The target was small ribosomal subunit protein uS8 from Nitrosopumilus maritimus: MPATNILANLFVTLYNNETRRKGECTILPTSKLGIEVLKTLQKDGYIGEFEHIDDKRGGKFKIKLLAKITKCGAISPRFKVKTDEFNNWEQQYLPAYDRGMLLVTTNQGVMSHHEATQKGIGGFLIGYVY

The starting antibody Fv, numbered sequentially along each chain, was: VH: QVQLVQSGAEVKKPGASVKVSCKASGYTFTRNIMNWMRQAPGQGLEWMGWILGNGSKATYADKFQGRVTFTLDTSISTAYMELSRLRSDDTAVYYCARSKFDPPTGSSYVDIWGQGTLVTVSS VL: DVVMTQSPLSLPVTLGQPASISCRSSQSLLYLDLNNVLHWYLQKPGQSPQLLIYLASKRASGVPDRFSGSGSGTDFTLKISRVEAEDVGVYYCMQALEEHFTFGQGTKLEIK

A model of the two together, with the target as the first chain:
């Protein structure tokens, strides 16, 4: 039970349901970090609309899948990434320069590495999708 | 089959440098992380640092910062660790070890170790 | 750096009996509510270390099911349900929470 991992569960559920060609999936429980990750995925077109359903048991997300995710996952260890280092990590986790994104926690919230690069801020890697 | 094969044992004098090689096979070298550890005789394991498989970033434990350098030759899937200004307390077995990228969890963790290279520093 | 403390440091065991090794970290290893980034290794006499358990509880490929890992946050346990002669060696926990990794001191398991 203590090994339940909200963000890892989020990525595994997205990946499993995408590979099974499902049109939607449900993820529980919810978290603030989960919301930020889903917003970032939606902003870059990897998922469709999602809704947060308060079931008074920690809530759940219902997420529209777009068949845009080939792979996704959390990243550990917690790698620190400076503003000029994103290309290095793209080469490690993403299949090509212009395919996919890294998810970064920054002092301004969760965002794609594209947005972090444009804003000139670094952070920590938490996930990838492509 | 994943393998890490290290260079042979070395004997050095204090003040010298040593360069240990680690040849990898059986996986995509450039998409994984290579770690270096050491173990002094009768002592525990000590992490020295890691390098990204594409060679673009390395991180060193504070104790070794300034004395150790990690490099790669990706054309032959080989990692190198060079430790300079050797002291007698650098006598140890040095290990390379791969961090495996595990797609289902998205995590990287050290899974495969080389056979070790004994470096003896004596006057 | 995160300090890893193992106990006991020496563990004599009778064949067929259970063994338990504790590992405690100076800070929580639960990363972003994702995983406990704690791994267990066995170094048999004269050999390189080998991975037993990753992410606190997951058995590595080829590791017998008599090995199990548990714990969360700062307290972790490796259990061997029935010790066999081939289990002799030194057991290490290692944290990989951030960029700098650290090992525990090691626990030497011996057969009485």
């Amino acid at each position: 039970m203590p090994a339940t991992n909200i963000l890892a569960n989020l990525f595994v559920t997205l990946y499993n349901n995408e590979t099974r060609r499902k049109g939607e999936c449900t993820i529980l429980p919810t978290s603030k970090l989960g919301i930020e990750v889903l917003k970032t995925l939606q902003k870059d077109g990897y998922i469709g609309e999602f809704e947060h359903i308060d079931d008074k048991r920690g809530g759940k997300f219902k997420i529209k899948l777009l068949a845009k995710i080939t792979k996704c996952g959390a990243i550990s260890p917690r790698f620190k990434v400076k503003t000029d280092e994103f290309n290095n990590w793209e080469q490690q986790y993403l299949p090509a320069y212009d395919r996919g994104m890294l998810l970064v926690t920054t002092n301004q919230g969760v965002m794609s590495h594209h947005e972090a690069t444009q804003k000139g801020i670094g952070g920590f890697l938490i996930g990838y999708v492509y | 089959q994943v393998q890490l094969v290290q260079s042979g044992a070395e004997v050095k004098k204090p003040g010298a440098s040593v360069k240990v090689s680690c040849k990898a096979s059986g996986y995509t070298f450039t998409r994984n992380i290579m770690n270096w550890m050491r173990q002094a005789p009768g002592q525990g394991l000590e992490w020295m640092g890691w390098i990204l498989g594409n060679g673009s970033k390395a991180t060193y434990a504070d104790k070794f910062q300034g004395r150790v350098t990690f490099t790669l030759d990706t054309s032959i899937s080989t990692a190198y660790m060079e430790l300079s200004r050797l002291r007698s307390d650098d006598t140890a077995v040095y290990y390379c070890a791969r961090s495996k990228f595990d797609p289902p969890t998205g995590s990287s963790y050290v899974d495969i170790w080389g056979q070790g290279t004994l470096v003896t520093v004596s006057s | 750096d995160v300090v890893m403390t193992q106990s006991p440091l020496s563990l004599p065991v009778t064949l067929g009996q259970p063994a338990s090794i504790s590992c405690r970290s100076s800070q929580s290893l639960l990363y972003l509510d994702l995983n406990n980034v704690l791994h267990w290794y066995l170094q048999k006499p004269g050999q390189s270390p080998q991975l037993l358990i990753y992410l606190a509880s997951k058995r590595a490929s080829g590791v017998p099911d008599r090995f199990s890992g548990s714990g969360s946050g700062t307290d972790f346990t490796l259990k061997i349900s029935r010790v066999e002669a081939e289990d002799v060696g030194v057991y290490y926990c290692m944290q990989a929470l951030e960029e700098h990794f650290t090992f525990g001191q090691g626990t030497k398991l011996e057969i009485k």

All structures and outcomes here were predicted by computation and judged at the interface, not measured.

The first candidate was VH S107N + VL Y31L + VL D33N. VH Ser107 had hydrogen-bonded to target Ser76, and VL Asp33 had grazed target Thr4 and Asn5. VL Tyr31 had rested against target Ser76 and Arg78 while hydrogen-bonding to the Leu125 backbone. Predicted binding was far weaker, with no reliable pose. Losing the tyrosine's ring and hydroxyl was one plausible cause.

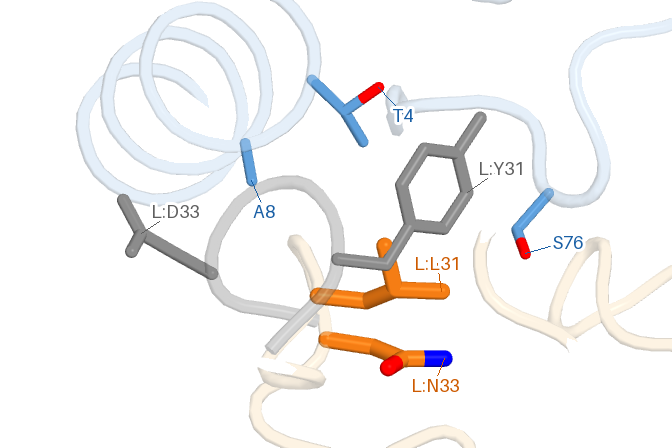
VL Y31L + VL D33N near target Thr4, Ala8 and Ser76, with the old binder overlaid on the new pose, old side chains gray, new ones orange and target residues blue. In every panel, a dashed line is a polar contact in that particular model; only those that persist from model to model count as bonds in the text.

VH K57Y replaced a lysine that formed a salt bridge with target Glu85 and a hydrogen bond to the Lys80 backbone. This was a poorer predicted binder. Its pose was uncertain, but a neutral tyrosine cannot supply that charge pairing, which probably mattered.

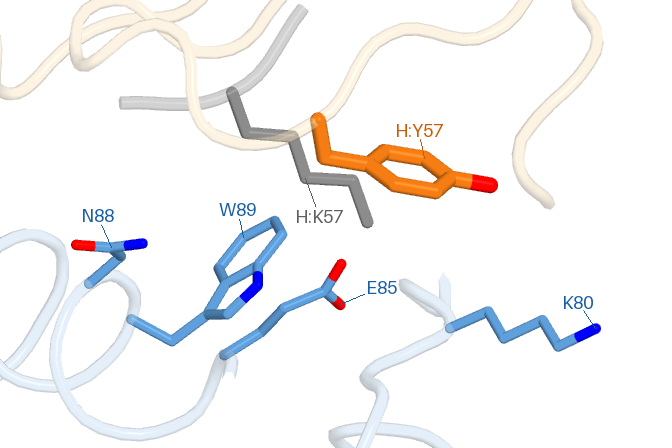
VH K57Y beside target Lys80, Glu85, Asn88 and Trp89.

VH G106M added a side chain where glycine had only brushed target Ala74 to Ser76 and Tyr128. Predicted binding was essentially unchanged, so glycine stayed. Methionine lay against target Lys71, Cys72, Gly73 and Tyr128, but losses elsewhere, including VH Leu52 against target Gln92, may have offset this.

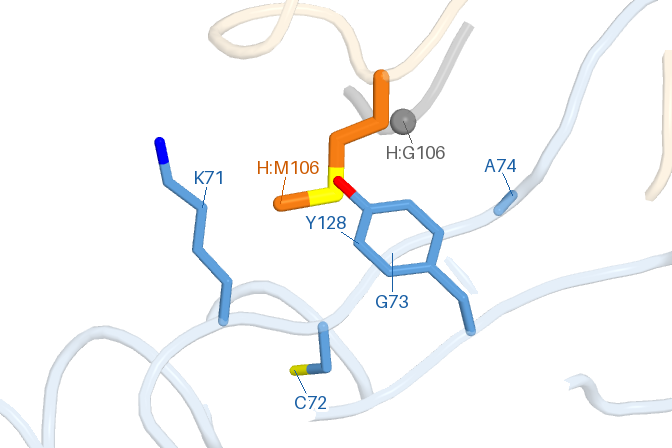
VH G106M with target Lys71 to Ala74 and Tyr128.

Next came VH R31K + VL L34V + VL E98D. The VH Arg31 backbone had bonded to target Gln92, VL Leu34 had touched target Asn5 and Leu7, and VL Glu98 had paired with target Arg78. The candidate was predicted to bind about as well as the baseline and was not kept. Lysine bonded to the target Gln91 backbone, valine met target Leu7 and Ala74, and aspartate preserved the salt bridge, consistent with conservative chemistry.

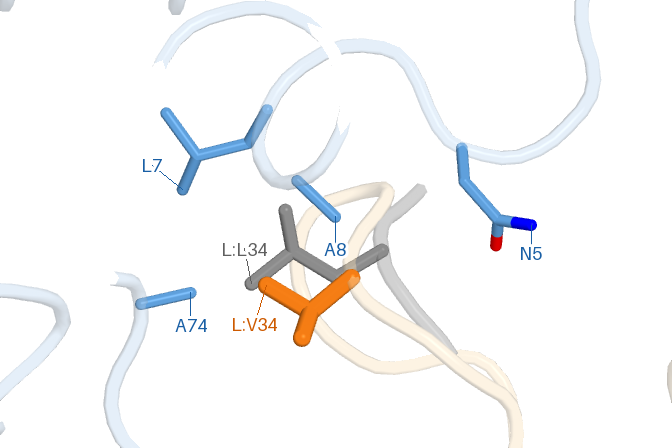
VL L34V among target Asn5, Leu7, Ala8 and Ala74.

VH P103Y changed a CDR-H3 proline that made only glancing contact with target Lys71, Cys72 and Tyr128. The replacement was predicted to boost binding and entered the baseline. Tyrosine settled against target Lys71 and Tyr128, suggesting that its larger ring covered surface the proline could hardly reach.

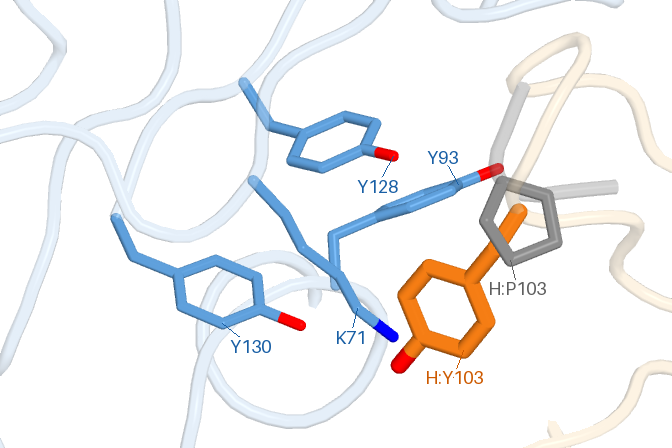
VH P103Y with target Lys71, Tyr93, Tyr128 and Tyr130.

In VH G53Q + VH T105M + VL L34D, the glycine had skimmed target Gln92, the threonine had skimmed Ala74, and the leucine had leaned on Ala8. The combination was predicted to bind more weakly. Aspartate gained hydrogen bonds to the target backbone from Asn5 to Leu7, while both new VH side chains stayed peripheral. VH Lys57 lost its bond to target Lys80, and the cost of stripping water from the aspartate may also have outweighed the gains.

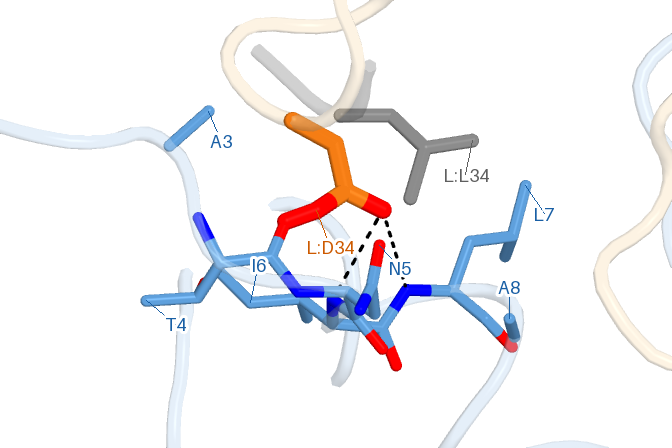
VL L34D along target Ala3 to Ala8, with the old binder overlaid on the new pose.

VH R31T + VH L52F + VL Y31I altered three loops. VH Arg31 had bonded to target Gln92 and Leu94, and VH Leu52 had contacted target Trp89 and Gln92. VL Tyr31 had lain against target Ser76 and Arg78, bonding to the Ile75 and Leu125 backbones. The result was a far poorer predicted binder that could not be placed reliably. Suspicion again fell on removing the tyrosine, though either VH replacement could have contributed.

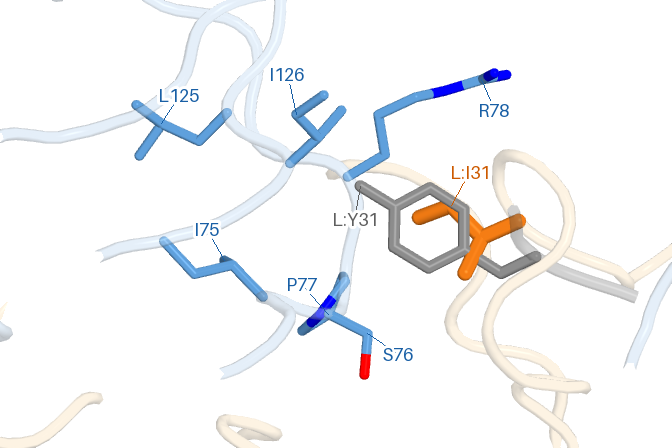
VL Y31I near target Ile75 to Arg78, Leu125 and Ile126.

VL Y31Q + VL D33L + VL F101M exchanged that same tyrosine, an aspartate whose backbone bonded to target Asn5 and Ile6, and a phenylalanine resting on target Pro77. These were predicted to diminish binding sharply, and no trustworthy pose emerged. Glutamine can form hydrogen bonds and methionine is hydrophobic, but neither offers the flat ring that this stretch of target may favor.

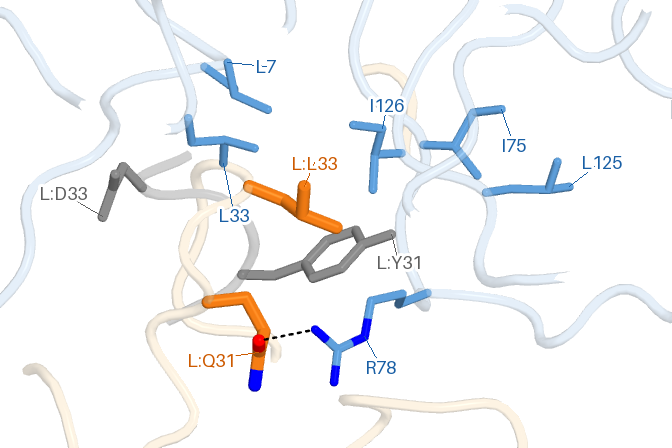
VL D33L + VL Y31Q near target Leu7, Ile75, Arg78 and Leu125, with the old binder overlaid on the new pose.

The following candidate was VH D102N + VL L97F + VL E98D. VH Asp102 had lacked a consistent target partner, while target Arg78 had shared a backbone hydrogen bond with VL Leu97 and a salt bridge with VL Glu98. It was predicted to bind more tightly and became the baseline. Both interactions survived, phenylalanine added packing against target Arg78, and the VH Pro104 backbone gained a bond to target Tyr128. Removing a charge may have adjusted CDR-H3, but no replacement was tested alone.

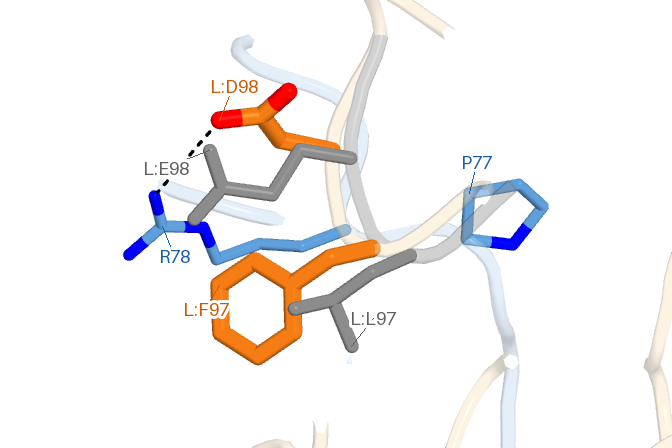
VL L97F + VL E98D beside target Pro77 and Arg78.

Before VH R31K + VH S56T + VL F97L, the arginine had bonded to target Gln91, Gln92 and Leu94, the serine had bonded to Asn88, and the phenylalanine had covered Arg78. Weaker binding was predicted. Threonine maintained the serine's contacts, but lysine missed target Leu94, leucine gave up the ring's packing, and VH Tyr103 left target Lys71. Several small losses may have added up.

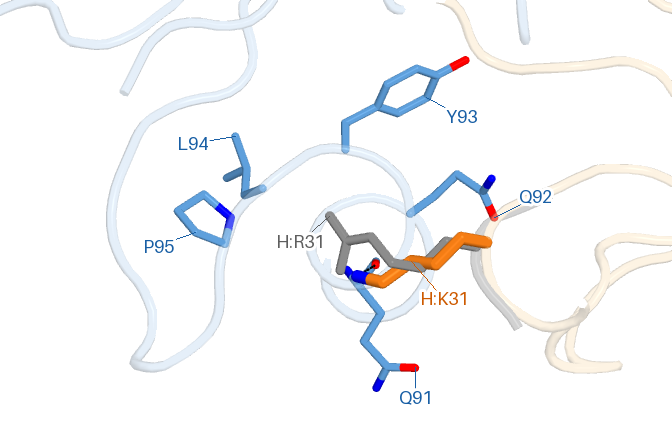
VH R31K alongside target Gln91 to Pro95.

VH S56T + VH V110I + VL F97L repeated the replacements facing target Asn88 and Arg78 and changed a valine with no lasting target contact. Predicted binding held level, and the baseline stood. Threonine still touched target Asn88, isoleucine stayed out of the interface, and leucine kept the backbone bond to target Arg78. The ring at VL 97 therefore looked dispensable.

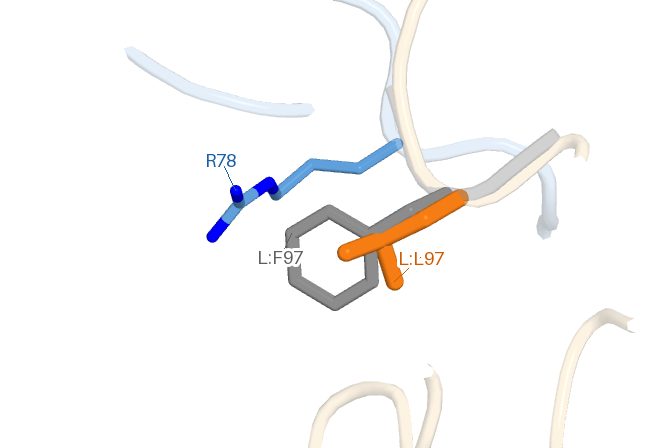
VL F97L next to target Arg78.

VH R31W + VL A96K + VL D98E replaced the arginine bonded to target Gln91, Gln92 and Leu94, an alanine just reaching Pro77, and the aspartate paired with Arg78. This candidate was predicted to bind far more weakly and had no dependable pose. Glutamate had been tolerated earlier, so the bulky tryptophan or the added lysine seemed the likelier cause.

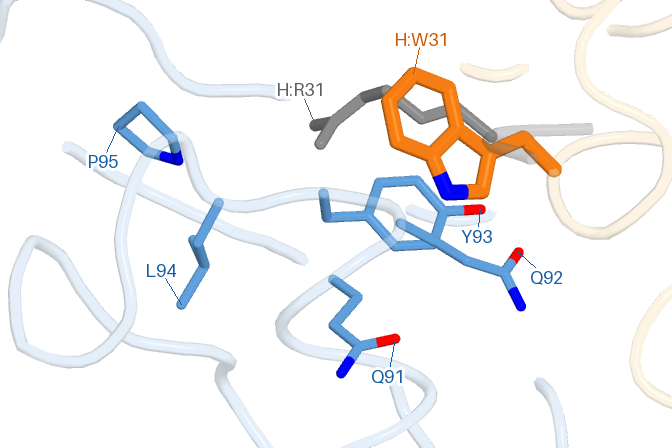
VH R31W alongside target Gln91 to Pro95.

VH P104V removed the proline whose backbone bonded to target Tyr128. On its own, it was predicted to diminish binding. Valine merely grazed target Val12, that bond disappeared, and VH Tyr103 and VH Gly106 lost contacts with target Tyr128 and Ser76, respectively. Proline's rigidity had probably positioned its neighbors.

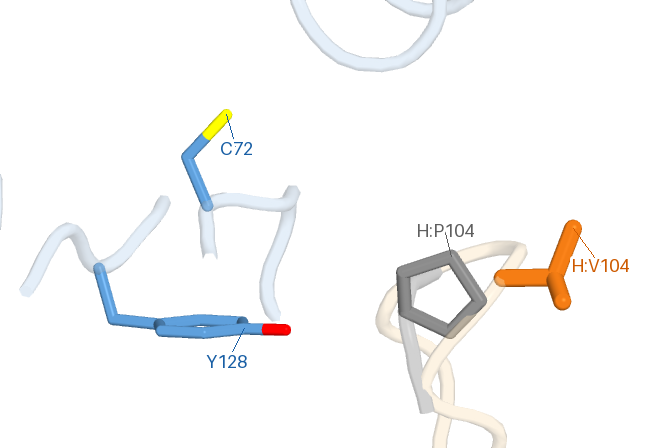
VH P104V with target Cys72 and Tyr128.

Then came VH G106F + VL L30A + VL D33T. The glycine had made backbone bonds to target Ala74 and Ser76, and the leucine had brushed target Thr4. The aspartate had touched target Ile6 and Leu33 and bonded to target Ser31. Predicted binding fell steeply. Without a credible pose, crowding by the phenylalanine could not be separated from disturbance of CDR-L1.

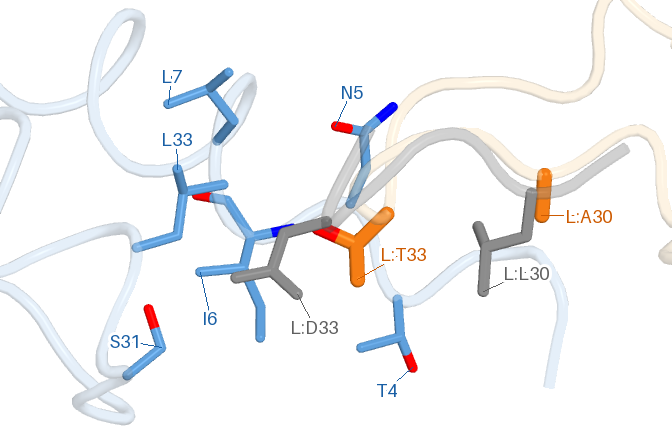
VL L30A + VL D33T near target Thr4, Ile6, Ser31 and Leu33.

VH Y103P + VH P104I + VL L34V changed the tyrosine against target Lys71 and Tyr128, the proline bonded to Tyr128, and the leucine against Leu7. A poorer predicted binder resulted. The new proline took over the bond to target Tyr128 and valine contacted target Leu7, Ala8 and Ala74, but isoleucine hardly reached the target. Losing the aromatic packing and the bond from VH Gly106 to target Ser76 probably counted for more.

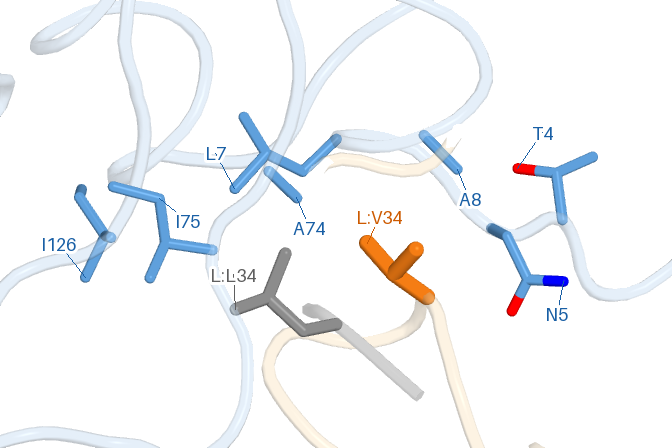
VL L34V among target Leu7, Ala8 and Ala74.

VH G106M was tried again, now that the glycine backbone bonded to target Ala74 and Ser76. This time the candidate was predicted to bind more weakly. Methionine retained only the Ser76 bond, and VH Phe101 and VH Tyr103 lost packing against target Tyr128 and Lys71, respectively. A side chain tolerated earlier apparently became costly once the loop lay closer to the target.

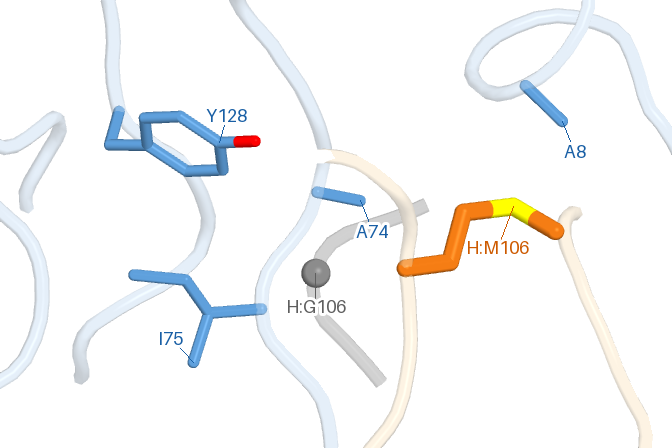
VH G106M with target Ala8, Ala74, Ile75 and Tyr128.

VH R31K + VL L34G + VL F97L replaced the arginine at target Gln91, Gln92 and Leu94, the leucine at Leu7, and the phenylalanine at Arg78. Together they were predicted to boost binding, giving a new baseline. Lysine and leucine kept the bonds to target Gln91, Gln92 and Arg78. Glycine itself scarcely met the target, but nearby VL Leu32 gained a backbone bond to target Ala8, and VL Glu99 regained its bond to target Lys80. Glycine may have let CDR-L1 settle closer.

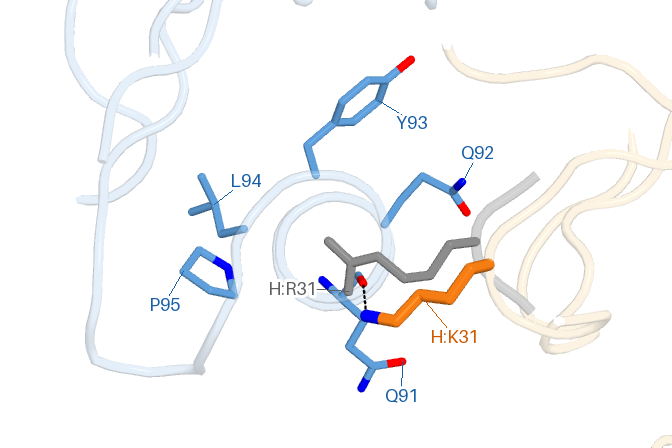
VH R31K with target Gln91, Gln92 and Leu94.

VH S56T alone added a methyl group to a serine resting against target Asn88. Predicted binding did not shift appreciably, so serine stayed. Threonine added hydrogen bonds to target Asn88, and the contacts did not explain why these brought no gain. This candidate differed from the weaker predicted binder VH R31K + VH S56T + VL F97L only by VL L34G, supporting a benefit from that glycine.

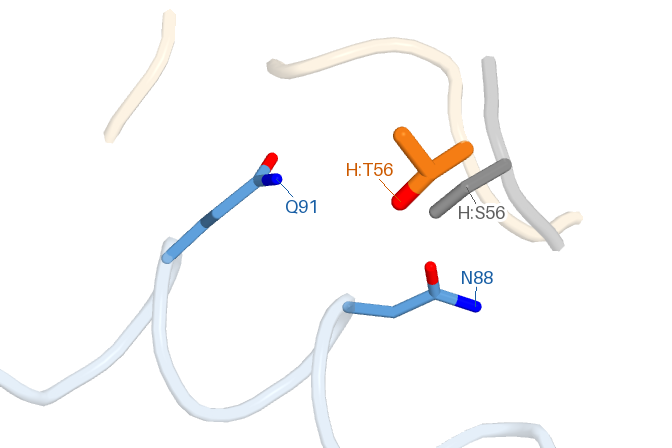
VH S56T beside target Asn88 and Gln91.

The best design carried VH R31K + VH D102N + VH P103Y + VL L34G + VL E98D. It was predicted to bind far more tightly than the start, with moderate confidence in the modelled interface. Its sequence was: VH: QVQLVQSGAEVKKPGASVKVSCKASGYTFTKNIMNWMRQAPGQGLEWMGWILGNGSKATYADKFQGRVTFTLDTSISTAYMELSRLRSDDTAVYYCARSKFNYPTGSSYVDIWGQGTLVTVSS VL: DVVMTQSPLSLPVTLGQPASISCRSSQSLLYLDGNNVLHWYLQKPGQSPQLLIYLASKRASGVPDRFSGSGSGTDFTLKISRVEAEDVGVYYCMQALDEHFTFGQGTKLEIK

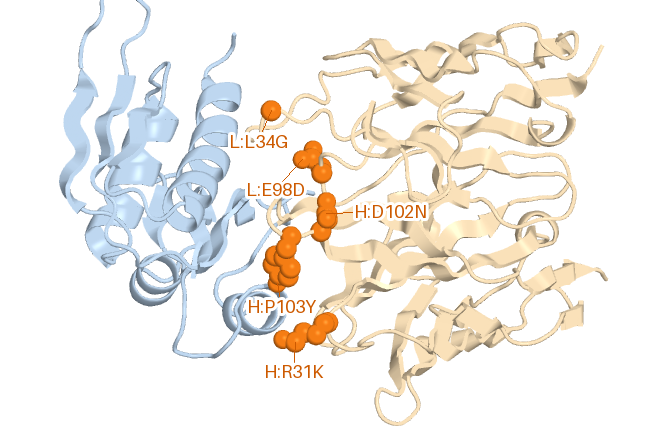
The final complex, with the target pale blue, the binder pale orange and side chains that differ from the start as orange spheres.

Overall, the predictions favored aromatic and hydrophobic cover over the target loop from Ile75 to Lys80. VL Tyr31 and VL Phe101 supplied part of it, with VH Ile33 and VH Trp50 on target Phe79. Nearby, VH Trp50 and VH Leu52 met target Trp89, and VH Phe101 met target Tyr93. Complementary charges flanked this patch: an acid at VL 98 for target Arg78 and lysine at VH 57 for target Glu85. Either lysine or arginine served at VH 31.

In the loops, the predictions favored tyrosine at VH 103 against target Tyr128, proline at VH 104, and glycine at VH 106 and VL 34, probably to let backbones pair with target Ser76 and Ala8. They argued against replacing VH Lys57 or VH Pro104, or adding bulk at VH 106. Every candidate lacking VL Tyr31 was also a far poorer predicted binder, although each carried other replacements.